Target, a HEPN AbiU2-like domain-containing protein from Vibrionaceae: MNQSKQELKRDLVRVKEKLTHLNSDLTLYNQLFSDRENVQVLNSSGALVFHRFQQCLIDSIYMSISRLLDPAKTMGSKNLSFAHLASEFGLQDDTEVAEELALAITQYQDSKLKDYRNKVLSHNDHKTEKLDFYPFNTMLITELLHRFWKIVSLIEFKAGLVKETYTMSLEVIFTGDICGEALLCKLRERI

Starting binder, a 64-residue minibinder: MMTEKDIEEALKKQDKKLDKDIGKNEKLKKKVLKFQKKQLKYYAKGLSGDGSRDAFEEILNEDD

In silico complex, binder last:
């Protein structure tokens, strides 16, 4: 390792924190915005508020994914990305890490997330100030986040920090009274 | 506010999901559930207005 042990641990924790937020944001987005009837409920309850929330949330998801897939440096500045994390542990030339990162980039491009985000952020519903329903296959992003956690696991294993790898997401899914489905239930009761 | 009961319920659902994903590797399953409990604890602090970046690191470093 070529950096202080404390700095390397902090970057690993920062990446795990970002992934934790990504999983939560995607789950919340799917609960609130992936169903036409749910969008109708949101429009009836606070259309402007939820319109802005949808735009902010998809942009945050997009930006977080894009940043994690950035090269290790941009214009000489270090990025908090998988490539940067790998280089911190001397894994920038590791074949397995490079293959997994390349697969993640392909999954990201195939997901068409950028195009979907641009559609959500456009000004094209100038007539009503309401949410539009745009179907999107959130499973493709879910699979991408599974690969993101696999990349972290692989780096930790090859760096000697853990004894085995895993291939599933280390996500938690909010259920019950503290999730977007519970919010929709409460909003429906008031209509 | 997320209660201990809410966290317990979420972890039970996660346990079932991990049986499908990991199968018989109980050591790995315990490690994953331990991390996911810390993620839920972190969000519980955030919902109470006590969340911060330092809180995530502190929770990850706590002994159970």
């Amino acid at each position: 390792m070529n950096q202080s042990k404390q700095e390397l641990k902090r970057d690993l924790v920062r990446v795990k924190e970002k992934l934790t937020h990504l999983n939560s944001d995607l789950t919340l987005y799917n609960q609130l915005f992936s169903d036409r009837e749910n969008v109708q409920v949101l429009n009836s309850s606070g259309a402007l508020v939820f319109h802005r929330f949808q735009q902010c949330l998809i942009d945050s998801i997009y930006m977080s994914i894009s940043r994690l897939l950035d090269p290790a440096k941009t214009m000489g500045s270090k990025n908090l990305s998988f490539a940067h994390l790998a280089s911190e542990f001397g894994l920038q030339d590791d074949t397995e890490v490079a293959e997994e990162l390349a697969l993640a980039i392909t999954q990201y491009q195939d997901s068409k997330l950028k195009d979907y985000r641009n559609k959500v952020l456009s000004h094209n519903d100038h007539k009503t100030e309401k949410l539009d329903f745009y179907p999107f296959n959130t499973m493709l992003i879910t699979e991408l986040l599974h690969r993101f956690w696999k990349i972290v696991s692989l780096i930790e294993f090859k760096a000697g920090l853990v004894k085995e790898t895993y291939t599933m997401s280390l996500e938690v899914i909010f259920t019950g009274d503290i999730c977007g489905e519970a919010l929709l239930c409460k909003l429906r009761e008031r209509i | 506010m997320m209660t201990e009961k809410d966290i317990e319920e979420a972890l039970k659902k996660q346990d079932k999901k991990l049986d499908k994903d990991i199968g018989k590797n109980e050591k790995l399953k315990k490690k994953v559930l331990k991390f996911q409990k810390k993620q839920l604890k972190y969000y519980a602090k955030g919902l109470s207005g006590d969340g911060s970046r330092d809180a995530f690191e502190e929770i990850l470093n706590e002994d159970d």

The site on the target has a helical part (Arg10, Val13, Lys16, Glu17, Thr20, His21, Ser24 and Trp149) and a loop part, from Glu164 to Ile178, that is rich in hydrophobic side chains. All structures and changes in binding described here are predicted, not measured. Each design is made from, and compared with, the best one so far, called the parent. The starting binder cannot be placed on the target with confidence.

Design 1 makes the replacement Y42L in binder helix 2, and predicted affinity for the target goes down. An aromatic ring and its hydroxyl give way to a smaller aliphatic group. Neither binder has a reliable pose, so contacts cannot explain the loss.

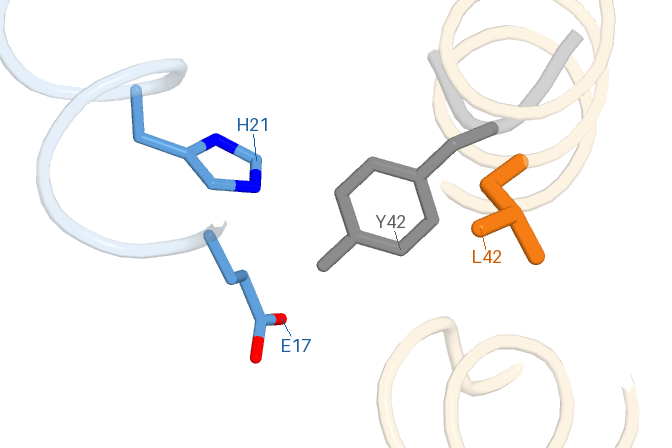
Y42L near target Glu17 and His21, with the old side chain in gray, the new one in orange and target residues in blue. The close-ups each come from a single predicted structure, whose polar contacts are dashed; only those that persist from model to model count as bonds in the text.

Design 2 carries V32I and Q39L, both in helix 2, and computationally it binds less favorably than the parent. One replacement adds a methylene group and the other exchanges a polar amide for a hydrocarbon. The pose remains uncertain, and the loss cannot be assigned to either.

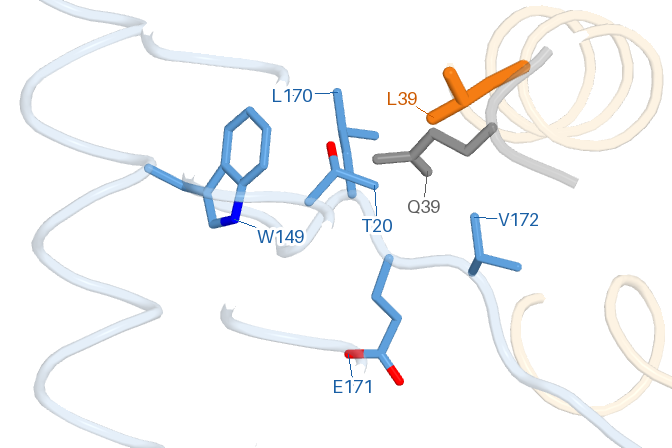
Q39L with target Thr20, Trp149, Leu170, Glu171 and Val172.

Design 3, bearing K17H in helix 1, is expected to stick to the target less well than the parent. A long, positively charged side chain becomes a shorter, mostly neutral ring. No dependable structure shows why this matters, and the starting binder remains the parent.

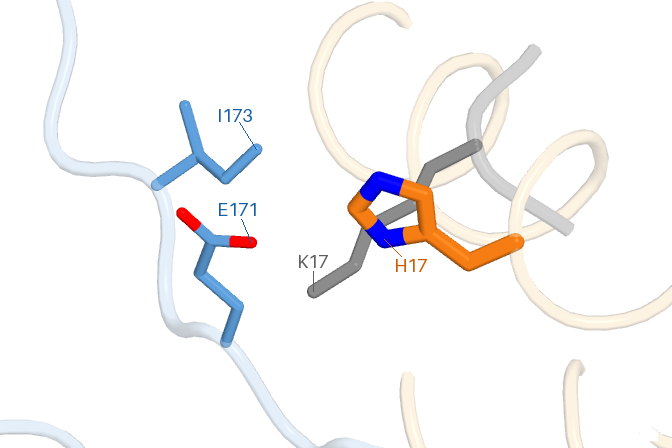
K17H with target Glu171 and Ile173.

Design 4 swaps in M2Y and Y43F and ends up a stronger binder in the prediction. The complex now has a well-defined pose. Binder Tyr2, in the N-terminal loop, lies against target Phe174, Thr175 and Ile178 and hydrogen-bonds to the Thr175 backbone. Binder Phe43, in helix 2, meets target Thr20, His21, Ser24 and Phe174, spanning both parts of the site. Either ring could help by burying nonpolar surface, but their contributions are not separated. Both replacements are carried forward.

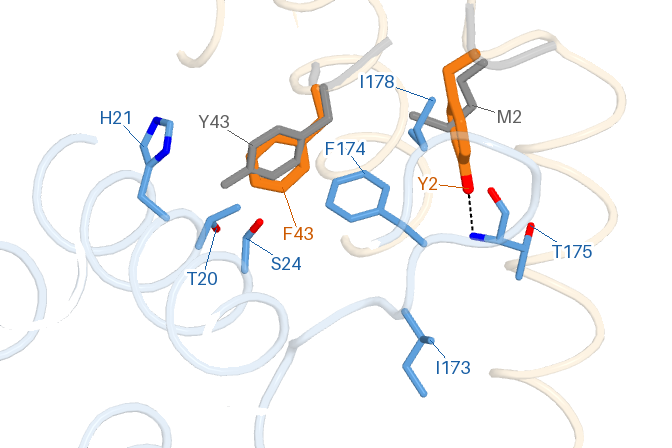
Y43F and M2Y with target Thr20, His21, Ser24, Ile173, Phe174, Thr175 and Ile178.

Design 5, the F43Q variant, binds far worse than the parent according to the prediction. The ring that rests against target Thr20, His21, Ser24 and Phe174 becomes a flexible amide, and the binder no longer has a credible placement. This suggests that a hydrophobic ring here helps to anchor the interface.

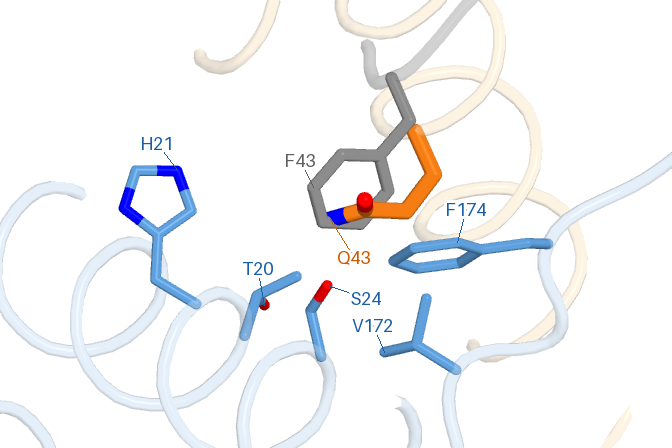
F43Q with target Thr20, His21, Ser24, Val172 and Phe174.

Under F43W and E57Y, in design 6, computed affinity falls steeply. In the parent, binder Phe43 sits between the target's helix and loop, while binder Glu57, in helix 3, contacts target Val13. The variant has no reliable pose. Tryptophan may be too large for the space, or tyrosine may be a poor substitute for the acidic residue; the paired change cannot distinguish these.

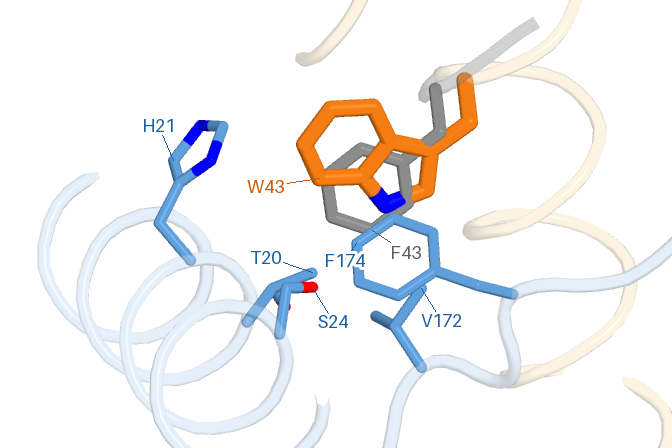
F43W with target Thr20, His21, Ser24, Val172 and Phe174.

Design 7 carries L40F in helix 2, and its modelled binding compares very unfavorably with the parent's. Binder Leu40 leans on target Phe174, whereas with phenylalanine the docking becomes uncertain. Aromatic rings often pair well, but this larger, more rigid side chain may crowd the target loop.

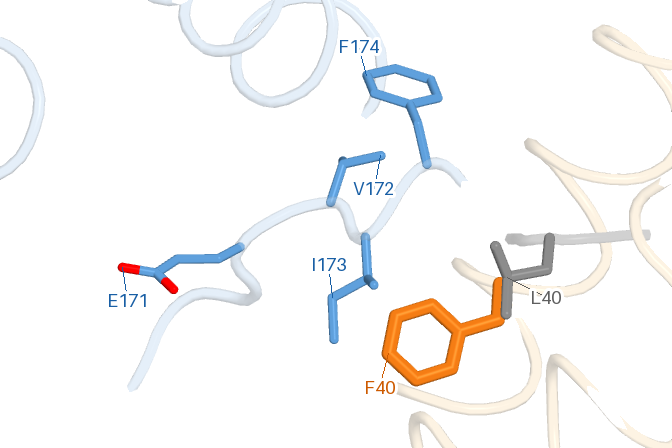
L40F with target Glu171, Val172, Ile173 and Phe174.

Design 8, bearing Q36F in helix 2, is predicted to hold the target far more weakly than the parent does. Binder Gln36 only grazes target Ser169, Leu170 and Glu171, yet its replacement leaves no defined pose. Light contact need not mean spare room: a bulky ring may clash with the loop, and it cannot hydrogen-bond as an amide can.

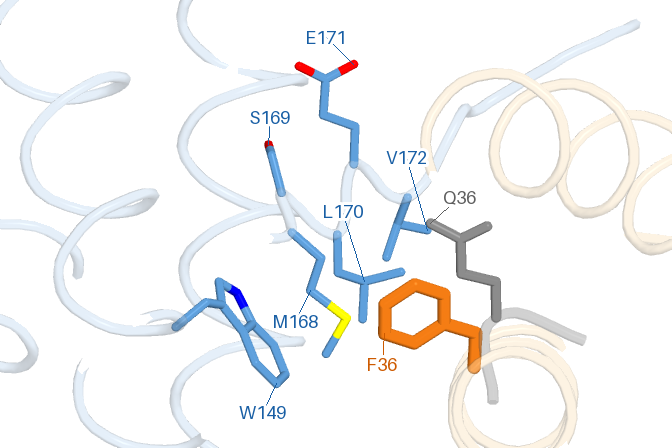
Q36F with target Trp149 and Met168 through Val172.

With Q39I and F43Y swapped in, design 9 is modelled as a much weaker binder. In the parent, binder Gln39 touches and hydrogen-bonds to target Thr20, which binder Phe43 also contacts. Isoleucine cannot make that bond, and tyrosine adds a hydroxyl that may be costly to bury. Either or both could explain why the variant cannot be reliably positioned.

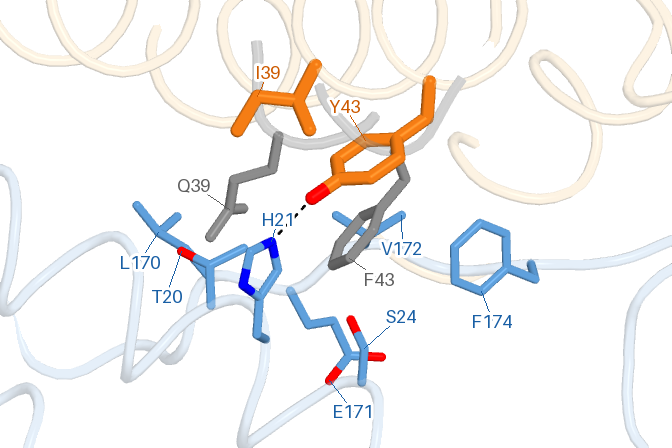
F43Y and Q39I with target Thr20, His21, Ser24, Leu170, Glu171, Val172 and Phe174.

According to the prediction, design 10, the F56D variant, binds far worse than the parent. Binder Phe56, in helix 3, covers target Val13, Lys16 and Glu17, and with aspartate no convincing pose remains. The likely costs are lost nonpolar contact and a negative charge near Glu17, which the neighboring Lys16 apparently does not offset.

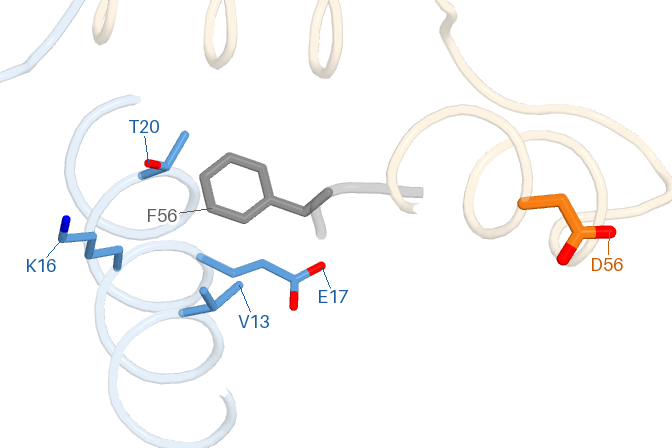
F56D, laid onto the parent's pose, with target Val13, Lys16, Glu17 and Thr20.

Under G46L, in design 11, predicted affinity goes up. Binder Gly46, in helix 2, has no consistent target contact, and leucine only brushes target His21. Elsewhere, binder Asp54 gains a salt bridge with target Arg10. So light a contact hardly explains the gain; leucine may instead steady the helix, since it favors that conformation much more than glycine does. This design becomes the parent.

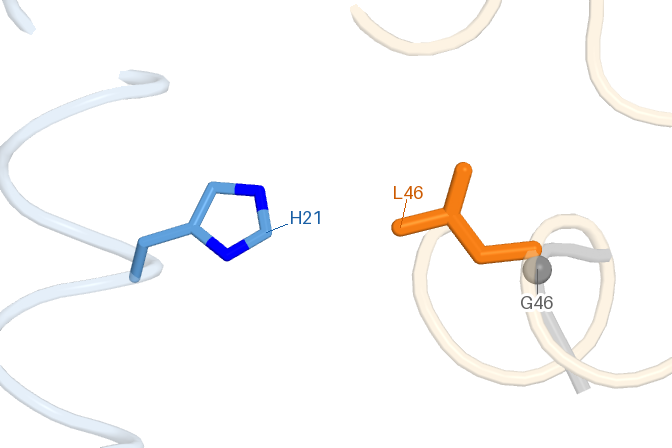
G46L with target His21.

Design 12, bearing M1K, is expected to stick to the target about as well as the parent. Binder Met1 makes marginal contact with target Ile178, and lysine makes no lasting contact at all. The terminal side chain seems to contribute little, and the replacement is not kept.

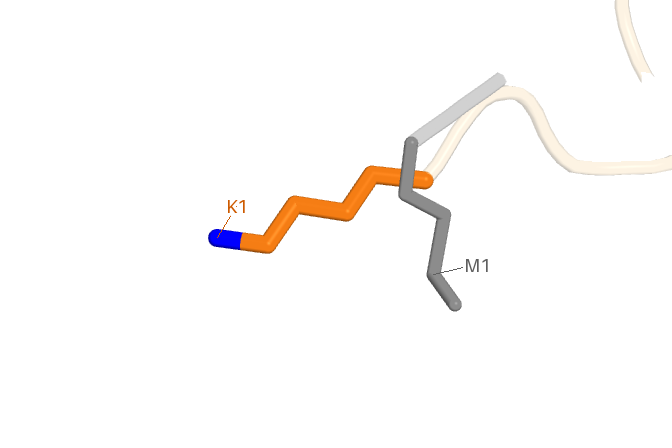
M1K, with no target residue close enough to be drawn.

Design 13 swaps in V32I alone and ends up a much stronger binder in the prediction. Both valine and isoleucine rest on target Leu170, but contacts shift elsewhere. Binder Gln14 gains contact with target Val172 and a hydrogen bond to the Ile173 backbone, binder Leu28 reaches target Glu164, and binder Tyr42 loses its packing against target Glu17. The slightly larger side chain may seat the binder better along the loop. V32I is carried forward. The result casts suspicion on Q39L in design 2, although that design has a different parent.

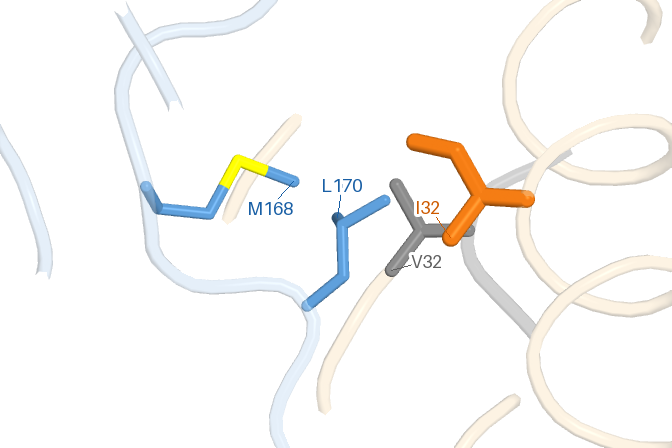
V32I with target Met168 and Leu170.

Design 14, the D6E variant in helix 1, is predicted to bind worse than the parent. Binder residue 6 keeps its backbone hydrogen bond to target Thr175, and the longer glutamate adds contact with target Gly176 and a hydrogen bond to the Asp177 backbone. However, it also brings its negative charge close to that of Asp177. Binder Tyr2 loses packing and a hydrogen bond with Thr175, and binder Glu9 loses its contact there. Repulsion and these losses plausibly outweigh the additions.

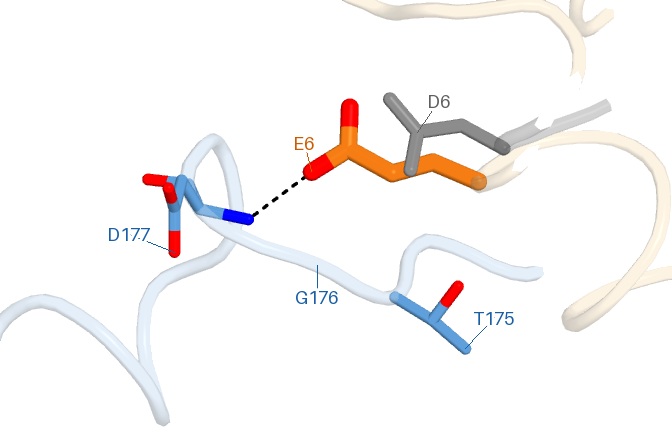
D6E with target Thr175, Gly176 and Asp177.

Under F35Q, in design 15, computed affinity drops sharply. Binder Phe35, in helix 2, nestles among target Lys16, Trp149 and Leu170, whereas the glutamine variant has no trustworthy pose. An amide is probably a poor match for a surface formed by an indole, a leucine and the hydrocarbon stem of a lysine.

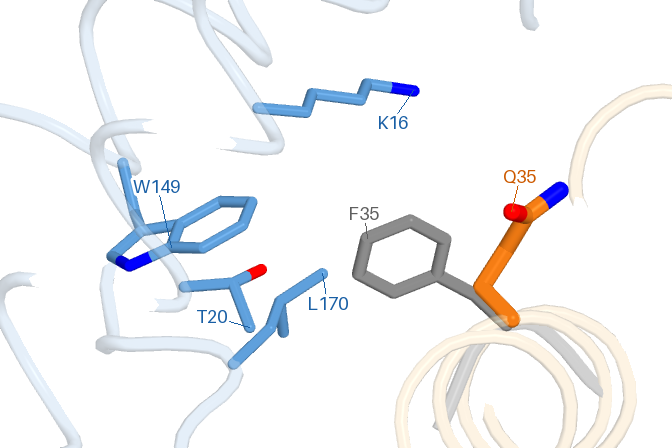
F35Q, laid onto the parent's pose, with target Lys16, Thr20, Trp149 and Leu170.

Design 16 carries F35I, and computationally it binds far less favorably than the parent. Isoleucine contacts target Met168 instead of Lys16, Trp149 and Leu170. New contacts appear, including a salt bridge from binder Lys27 to target Glu164, but binder Gln14 loses its hydrogen bond to Ile173, and binder Glu9 and Leu28 lose their packing on the target loop. Together, the two replacements at position 35 suggest that hydrophobicity is insufficient without the reach and flat shape of the ring.

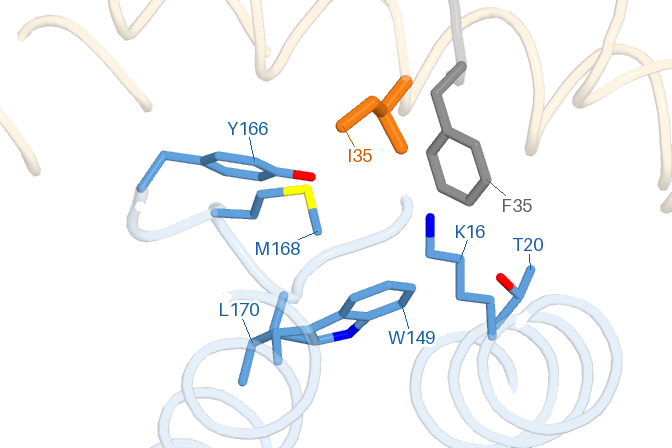
F35I with target Lys16, Thr20, Trp149, Tyr166, Met168 and Leu170.

Design 17, bearing L40H, is predicted to stick to the target better than the parent. Leucine contacts target Val172 and Phe174, while histidine touches only Val172. Binder Phe43 gains contact with Val172, and binder Tyr2 gains contact with Phe174 while giving up its hydrogen bonds and packing with target Thr175. Given the outcome of L40F, a smaller, more polar ring may let its neighbors settle against the loop where phenylalanine does not. The replacement is kept.

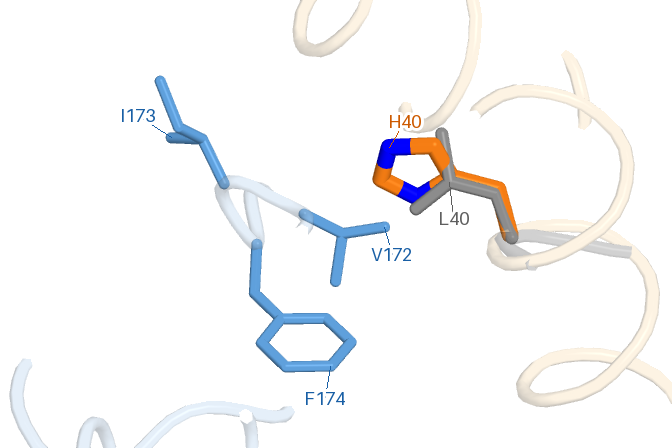
L40H with target Val172, Ile173 and Phe174.

Design 17 is the best overall. It combines M2Y, V32I, L40H, Y43F and G46L, has a confidently modelled interface, and is predicted to bind far better than the starting binder.

Final sequence: MYTEKDIEEALKKQDKKLDKDIGKNEKLKKKILKFQKKQHKYFAKLLSGDGSRDAFEEILNEDD

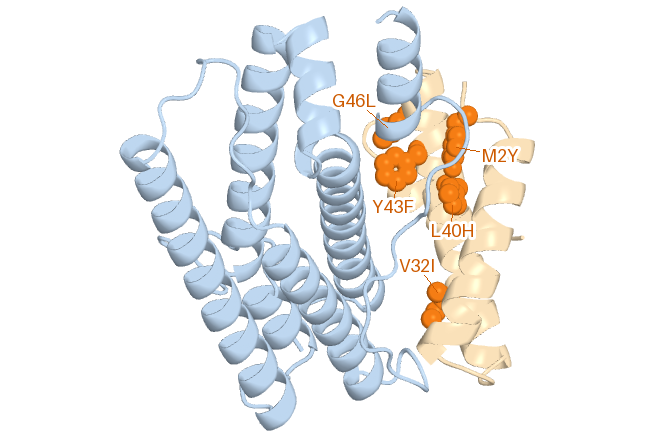
The whole final complex, with the target in pale blue, the binder in pale orange and the side chains that differ from the start as orange spheres.

For this target, the predictions favor a binder with phenylalanine at positions 35, 43 and 56. Phe35 lies against target Lys16, Trp149 and Leu170; Phe43 links target Thr20 and Ser24 with Val172 and Phe174; and Phe56 covers the target helix from Val13 to Thr20. Around this core, they prefer isoleucine to valine at binder position 32, histidine to leucine at 40, and leucine to glycine at 46. Binder Tyr2 contacts target Phe174 and Ile178, although its benefit is not isolated.

The favored design also keeps polar side chains where the target offers hydrogen bonds. Binder Gln14, Gln36 and Gln39 bond to the target loop's backbone at Ile173, Glu171 and Leu170, respectively, and Gln39 also bonds to Thr20. Binder Tyr42 bonds to target Glu17 and His21, and binder Glu57 forms a salt bridge with target Arg10.

The predictions argue against small or flexible polar residues in place of the core phenylalanines, isoleucine at 35, phenylalanine at 36 or 40, and a longer acidic side chain at 6, close to target Asp177. Aliphatic residues at 39 and larger rings at 43 also warrant caution, although that evidence comes only from paired replacements.